# Reading a nanobody interface with a DUF1127 protein

The target is a DUF1127 domain-containing protein from Tropicimonas, and its sequence here may represent just one domain.

Target sequence: MAYVNTAAQVRPNGLSRWINARIAEYREAARRREVYRRTLGELQSMSERELNDLGISSASLRDLARQAAEMA

Starting nanobody: QVQLQESGGGLVQAGGSLRLSCAASGTGVIYLLMGWYRQAPGKEREFVATIIPDGGTNYADSVKGRFTISRDNAKNTVYLQMNSLKPEDTAVYYCAVLVLDIDGNLRLPVYWGQGTQVTVSS

This is the structural model for those sequences.
């Protein structure tokens, strides 16, 4: 009994996994950038009075938006 | 919707301590900022302390060194340990939270609790 392997595999599982992983990383980064941008825009639209009343420093808005993006 | 339940208020003598708790309930949201605020009779509401998810805190100058804010992210609960209380700390204490919805959008305006009375006698 002999089966001869005459075909080379042109689409290995490792390459497909690598490509799919890169796509997933790109989509996650894009999602996080959108959350960051949207959250920062909303925080920046608040008046200085409103931010001070909530105890949010205007210097910390980017950090707060970054943490929102990491948690989303 | 988000609902907040404050507890731990009461009457205490000057120099005493109280611990306030605020449990947040709601599904499909992420609690970004949690804070304590207070309103004394005839005064505007003022911020007391805030805490963000990485544990970063901010305090009003009038309470620094006496009050400590903390949070339990697993229970979505924020605490305020109030030590060395003064009559000037007498107020209704409110918790408030800033949340993200399930889609990652910031929900404004912030959610507020009903308040808990703290009275410090001299």
């Amino acid at each position: 009994m002999a089966y001869v392997n005459t075909a080379a595999q042109v689409r290995p599982n490792g390459l497909s996994r690598w490509i799919n992983a890169r796509i997933a990383e790109y989509r996650e980064a894009a999602r996080r950038r959108e959350v960051y941008r949207r959250t920062l825009g909303e925080l920046q639209s608040m008046s200085e009075r409103e931010l001070n009343d909530l105890g949010i420093s205007s210097a910390s808005l980017r950090d707060l938006a970054r943490q929102a993006a990491e948690m989303a | 919707q988000v609902q907040l339940q404050e507890s731990g208020g009461g009457l205490v003598q000057a120099g005493g301590s109280l611990r306030l708790s605020c449990a947040a309930s709601g599904t499909g949201v992420i609690y970004l900022l949690m804070g304590w605020y207070r309103q004394a009779p005839g005064k505007e509401r003022e911020f007391v302390a805030t805490i963000i998810p990485d544990g970063g805190t901010n305090y009003a100058d009038s309470v620094k060194g006496r009050f400590t804010i903390s949070r339990d992210n697993a229970k979505n609960t924020v605490y305020l340990q109030m030590n060395s209380l003064k009559p000037e700390d007498t107020a209704v204490y409110y918790c408030a939270v800033l949340v993200l919805d399930i889609d990652g959008n910031l929900r404004l305006p912030v959610y507020w609790g009903q308040g808990t009375q703290v009275t410090v006698s001299s």

The site combines a helical stretch of the target from V35 to L43, the nearby M46, a patch from D53 to I56, and a stretch from L64 to A72. Both chains are numbered sequentially, with no antibody numbering scheme. Every structure and outcome here comes from computation, and none has been checked by experiment.

All edits are to the binder. Each variant is compared with the parent sequence, meaning the best design so far.

## CDR2 and the target's Q67 and M71

What happens to binding when the binder carries P53→W in CDR2 and N105→W in CDR3? It probably deteriorates sharply. W53 lies against the target's M71, as proline did, while W105 trades a hydrogen bond to the target's R38 for side-chain packing. The extra bulk or the lost bond could be responsible.

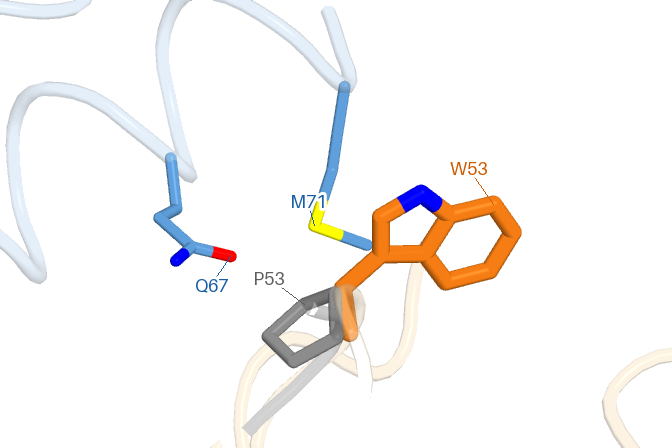
P53→W near the target's Q67 and M71, with the old side chain gray, the new one orange and target residues blue. The close-ups each come from a single predicted structure, whose polar contacts are dashed; the discussion ignores those that don't recur across predictions.

Would T50→V and P53→H, both in CDR2, disrupt binding? Yes, severely, according to the prediction. In the parent sequence, T50 skims the target's L54 and G55, and P53 rests on its M71. The variant removes a hydroxyl and a rigid proline ring, but cannot be placed reliably, so the cause stays open.

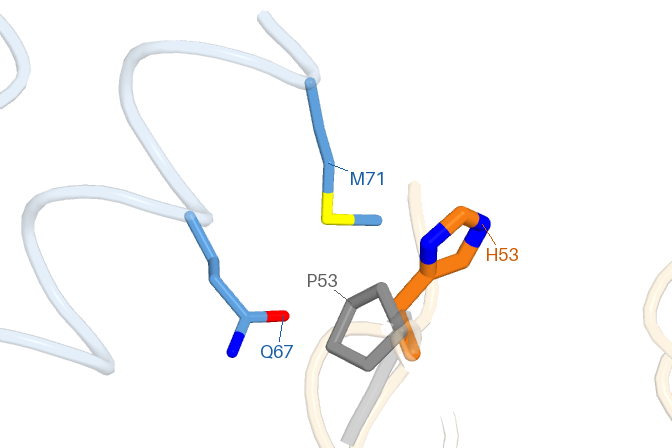
P53→H beside the target's Q67 and M71.

What's the verdict on I52→P and D54→S in CDR2? Favorable: stronger binding is predicted. P52 only brushes the target's L64 and Q67, where isoleucine sat snugly. S54 keeps the hydrogen bonding to Q67 without putting a negative charge near the target's D63. The binder's T50 also settles against G55, and its P53 against Q67. A better-seated loop or charge relief might explain the gain. Both edits enter the parent sequence.

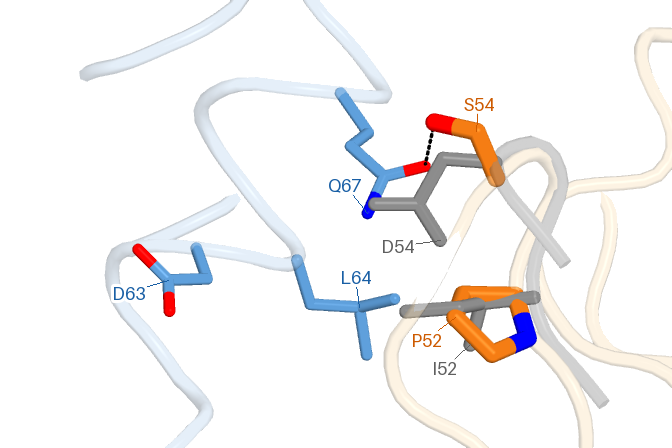
I52→P and D54→S with the target's D63, L64 and Q67.

## CDR2 and CDR3 across the target's helices

Does P53→S, with L106→F in CDR3, improve binding? No, the prediction is roughly neutral. S53 stays against the target's M71 and hydrogen-bonds to Q67, while the binder's S54 gives up some of its bonding there. F106 leaves the target's E42 and L43 for V35 and R38, and the binder's L108 fills the vacancy. Gains and losses seem to cancel, and the parent sequence stays.

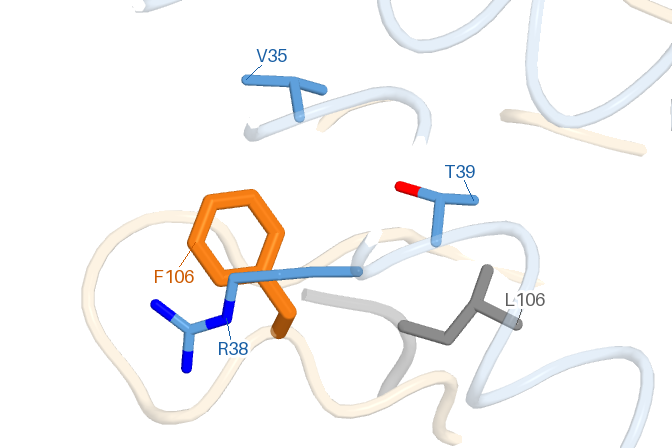
L106→F near the target's V35, R38 and T39, with the old binder laid onto the new pose.

What happens with P52→E and P53→S? Binding probably deteriorates. Both new side chains hydrogen-bond to the target's Q67, and E52 sits more firmly on L64 than proline did, but it brings negative charge near D63. The binder's T50 and N58 also lose their hydrogen bonds to the target's G55 backbone. Repulsion and that loosening may outweigh the new bonds.

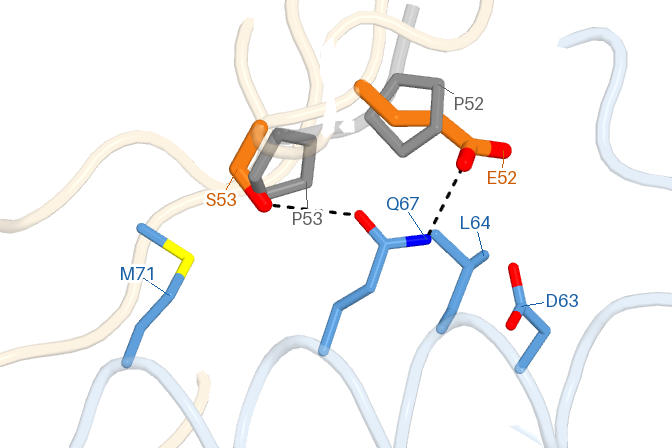
P52→E and P53→S among the target's D63, L64, Q67 and M71.

Would P53→T, with L100→Y in CDR3, disrupt binding? Yes, weaker binding is expected. T53 keeps the target's M71 and turns packing against Q67 into hydrogen bonding. The larger Y100 leaves the target's A68 for V35 and R38, and the binder's L106 loses E42. The new contacts apparently do not repay this rearrangement.

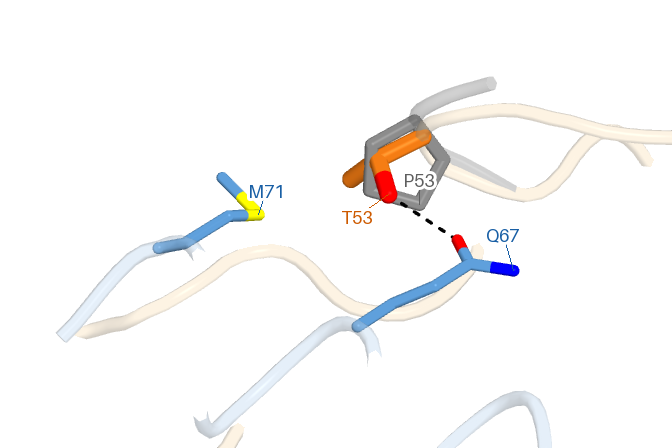
P53→T next to the target's Q67 and M71.

What's the verdict on L100→T and G104→V in CDR3? Strongly unfavorable: much weaker binding is predicted. L100 normally covers the target's A68, while G104 grazes V35, R38 and T39. Threonine offers less nonpolar surface, and valine restricts a backbone that glycine leaves flexible. Either could matter, but the model finds no dependable arrangement to inspect.

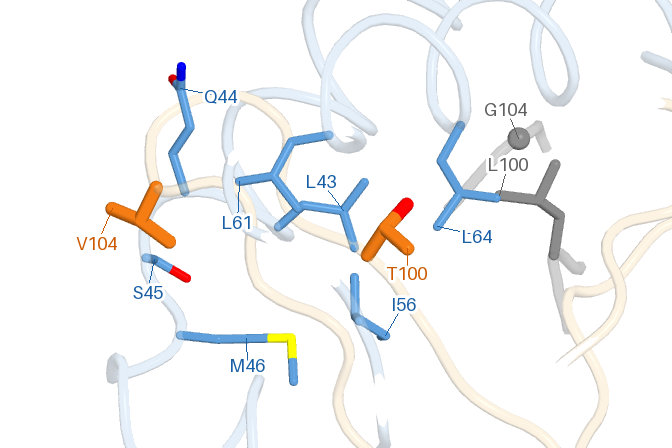
L100→T and G104→V, with the variant laid onto the earlier design's pose and target residues including L43, M46, I56 and L64 drawn.

Does P52→E with N105→D improve binding? No, it is predicted to make binding worse. D105 turns a hydrogen bond with the target's R38 into a salt bridge, but also lies near E42. E52 gains a bond to the target's Q67 while again approaching D63. Each new acid meets a target acid, which plausibly cancels the benefit and more.

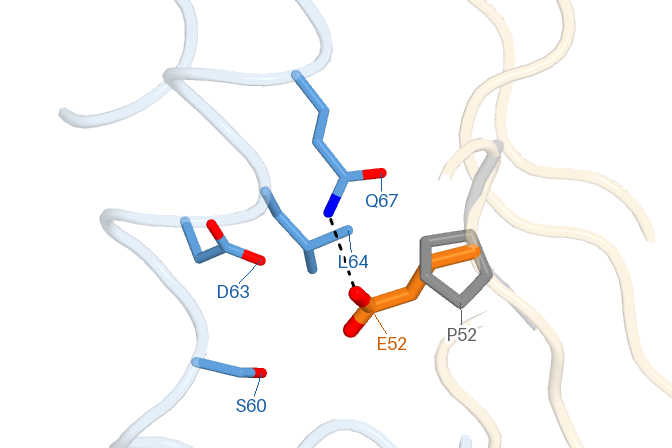
P52→E with the target's S60, D63, L64 and Q67.

What happens when CDR2 carries P53→W and S54→L? Binding probably weakens. W53 keeps the target's M71 but loses Q67, and the binder's new leucine, lacking a hydroxyl, bonds to Q67 only through backbone. The binder's I30 also slips off A72. Large nonpolar groups seem a poor match for this glutamine.

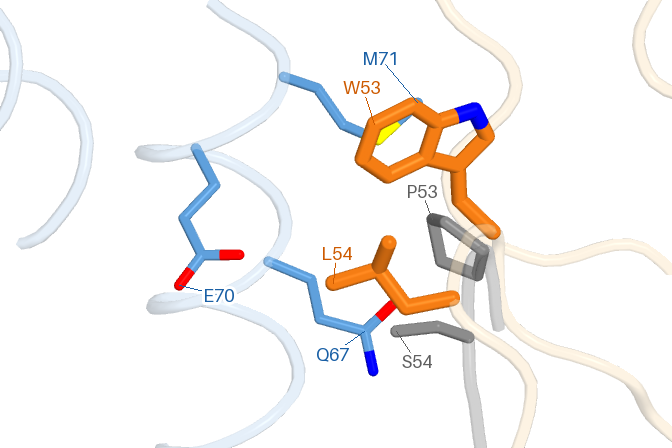
P53→W and S54→L near the target's Q67, E70 and M71.

## CDR1 and the contacts around the target's G55

Would Y31→D in CDR1 and N58→G in CDR2 disrupt binding? Yes, a large loss is predicted. Y31 only grazes the target's M71, but N58 hydrogen-bonds to the G55 backbone, which needs a side chain that glycine lacks. That is a plausible cost, though the variant's placement is too uncertain to confirm it.

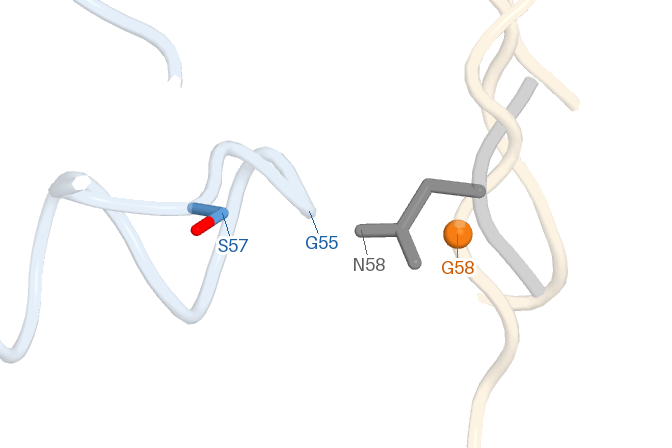
N58→G beside the target's G55 and S57.

What's the verdict on I30→S in CDR1 and L98→P in CDR3? Unfavorable: binding is expected to be far weaker. I30 covers the target's M71 and A72, which a small polar serine would do poorly. L98 only skims the target's L43 and I56, but proline could distort the base of CDR3. With no trustworthy model of the complex, both explanations remain guesses.

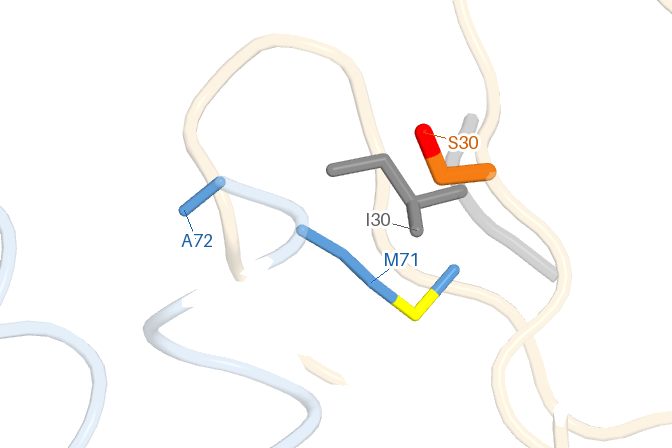
I30→S with the target's M71 and A72.

Does L32→N in CDR1, with P52→T, improve binding? No, the predicted binding is much worse. L32 nestles against the target's L64, Q67 and A68, whereas asparagine keeps only a hydrogen bond to the L64 backbone. T52 gains contact with L64 and Q67, but the binder's T50 leaves G55 and its L100 leaves A68. Polar bonds seem a poor replacement for the leucine's packing.

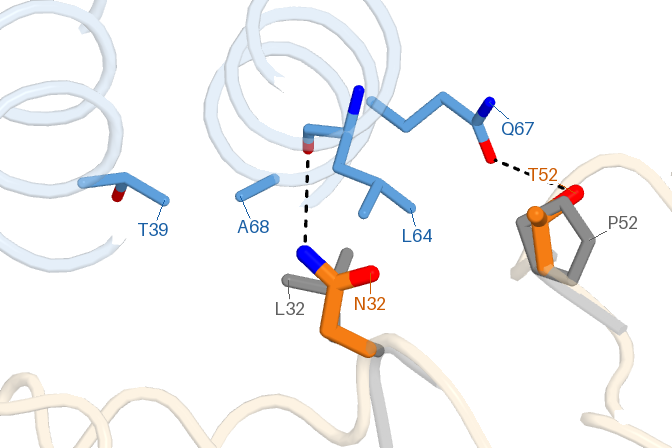
L32→N and P52→T near the target's T39, L64, Q67 and A68.

What happens with L32→P and N58→T? Binding probably deteriorates badly. P32 retains only the target's A68, and the shorter T58 brushes G55 without asparagine's hydrogen bond. The binder's T50 and L100 again lose their partners. Two separate patches loosen together, so neither edit can take all the blame.

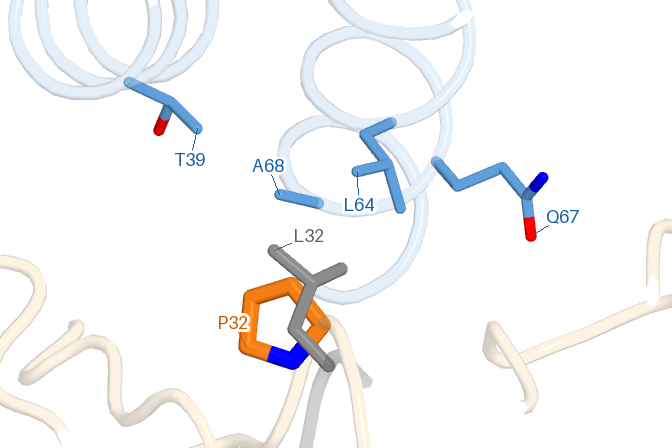
L32→P with the target's T39, L64, Q67 and A68.

## Position 54 and the tip of CDR3

Would S54→D and G104→A disrupt binding? No, it looks undisturbed in the prediction. D54 keeps only backbone-mediated bonding to the target's Q67, and A104 loses glycine's faint touch on V35, R38 and T39. The binder's L108 picks up T39 and L43, perhaps offsetting contacts lost by its L100 and L106. The parent sequence is kept.

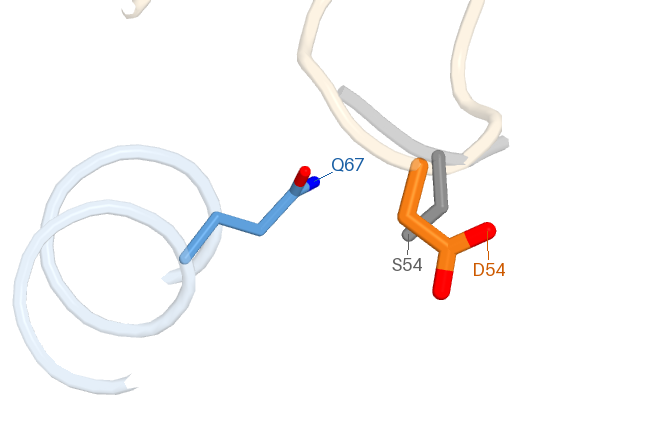
S54→D beside the target's Q67.

What's the verdict on G104→S and N105→G? Very unfavorable: much weaker binding is predicted. The pair moves the flexible glycine along by one position and removes the side chain that hydrogen-bonds to the target's R38. The loop's shape may change, but no convincing complex emerges to show how.

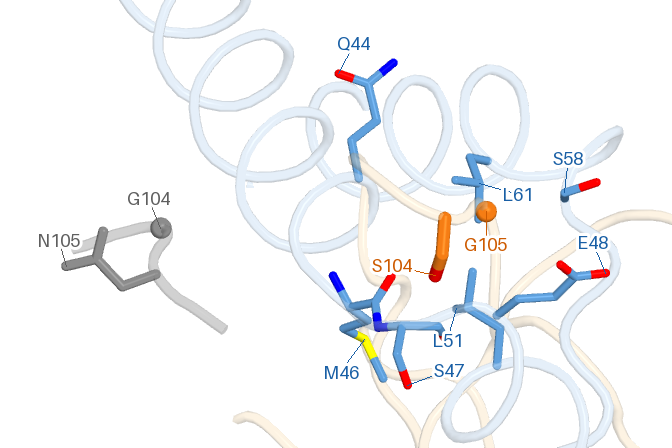
G104→S and N105→G, with the variant laid onto the earlier design's pose and target residues including Q44, M46, E48 and L51 drawn.

Does S54→D with N105→G improve binding? No, it is predicted to be about neutral, so the parent sequence stands. G105 bonds to the target's R38 through backbone, suggesting that asparagine is dispensable here. D54 still hydrogen-bonds to Q67 despite the nearby D63. Aspartate has now returned twice without a clear penalty, so charge relief alone is a doubtful explanation for the gain from I52→P and D54→S.

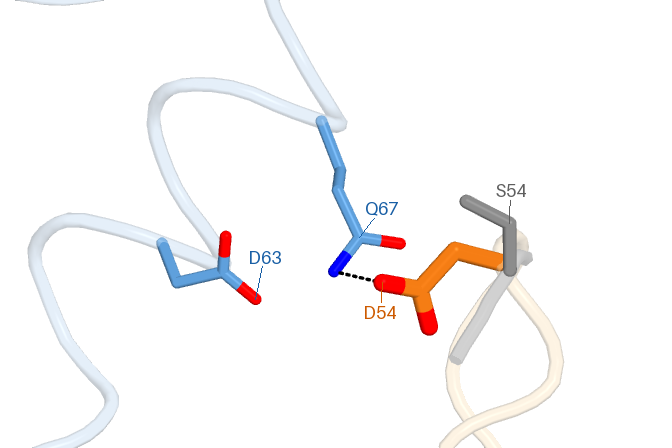
S54→D with the target's D63 and Q67.

## Position 32 and the CDR3 contact strip

What happens when the binder carries L32→F and N105→D? Binding probably deteriorates. F32 meets the same target residues as leucine: L64, Q67 and A68. D105 bonds to the target's R38 through backbone, and the binder's L106 slides from E42 and L43 to V35 and R38. The contacts offer no clear explanation for the loss.

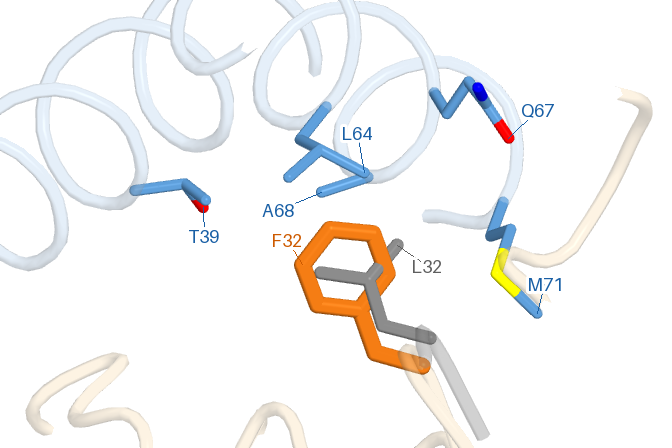
L32→F among the target's T39, L64, Q67, A68 and M71.

Would L32→G, with L108→I in CDR3, disrupt binding? Yes, a severe loss is expected. G32 gives up the target's L64, Q67 and A68, and I108 loses leucine's hold on M46. The whole binder shifts, and its T50 and S54 lose hydrogen bonds. Removing nonpolar support at two places probably unseats it.

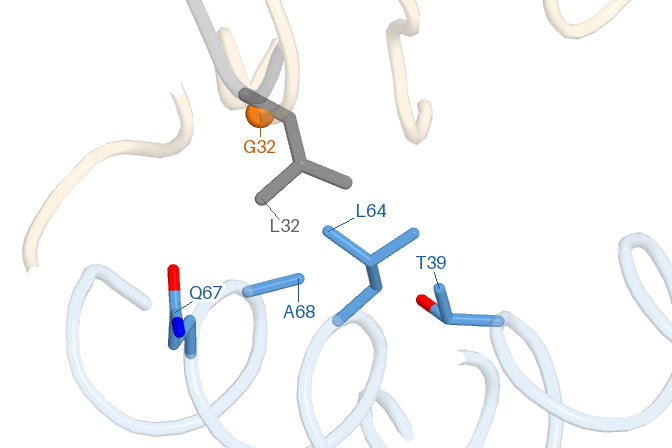
L32→G with the target's T39, L64, Q67 and A68.

What's the verdict on L106→F and P109→Y in CDR3? Favorable: stronger binding is predicted. F106 again moves from the target's E42 and L43 to V35 and R38. The binder's R107 now forms a salt bridge with E42 and its L108 adds a backbone hydrogen bond there, although its T50 and L100 lose their contacts.

Neither proline nor tyrosine at 109 touches the target steadily, so replacing the proline may help by letting the loop reshape. L106→F was neutral alongside P53→S, and neither edit is tested alone, so the credit belongs to the pair. Both are carried forward.

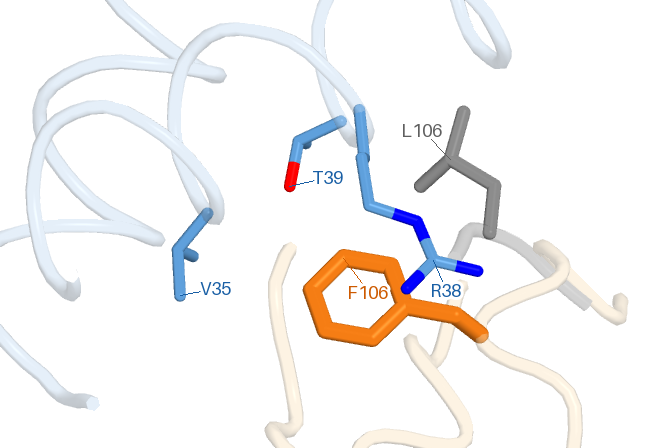
L106→F near the target's V35, R38 and T39, with the old binder laid onto the new pose.

## What this target wants from a binder

The best design overall carries I52→P, D54→S, L106→F and P109→Y. It is predicted to bind better than the starting nanobody, with moderate confidence in the modelled interface.

Final sequence: QVQLQESGGGLVQAGGSLRLSCAASGTGVIYLLMGWYRQAPGKEREFVATIPPSGGTNYADSVKGRFTISRDNAKNTVYLQMNSLKPEDTAVYYCAVLVLDIDGNFRLYVYWGQGTQVTVSS

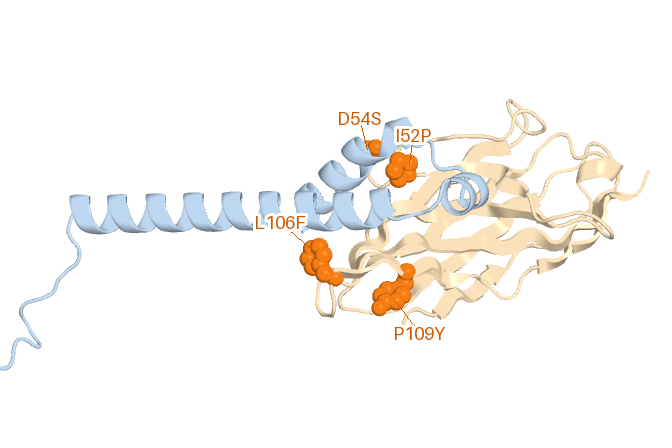
The final complex, with the target pale blue, the binder pale orange and the side chains that differ from the start as orange spheres.

The predictions favor nonpolar cover for the target's L64, A68, M71 and A72, supplied by the binder's I30, L32, P53 and I102. Leucine looks best at 32, since every variant replacing it fares worse. In CDR2 they favor a compact proline pair at 52 and 53, followed by a small hydrogen-bonding residue facing the target's Q67.

Around the target's L54, G55 and I56, the favored design keeps the binder's Y37 and N58 bonding to backbone, with its L33, F47, V110 and W112 providing nonpolar contact. In CDR3, it places aromatic F106 against the target's V35 and R38, positive R107 against E42, and L108 against E42 and L43, with tyrosine replacing proline at 109.

The predictions discourage small or polar residues at binder position 32, glutamate at 52, large rings at 53, aspartate at 105 and loss of the asparagine at 58. Because every variant carries paired edits, these warnings describe patterns, and no single edit's effect is established.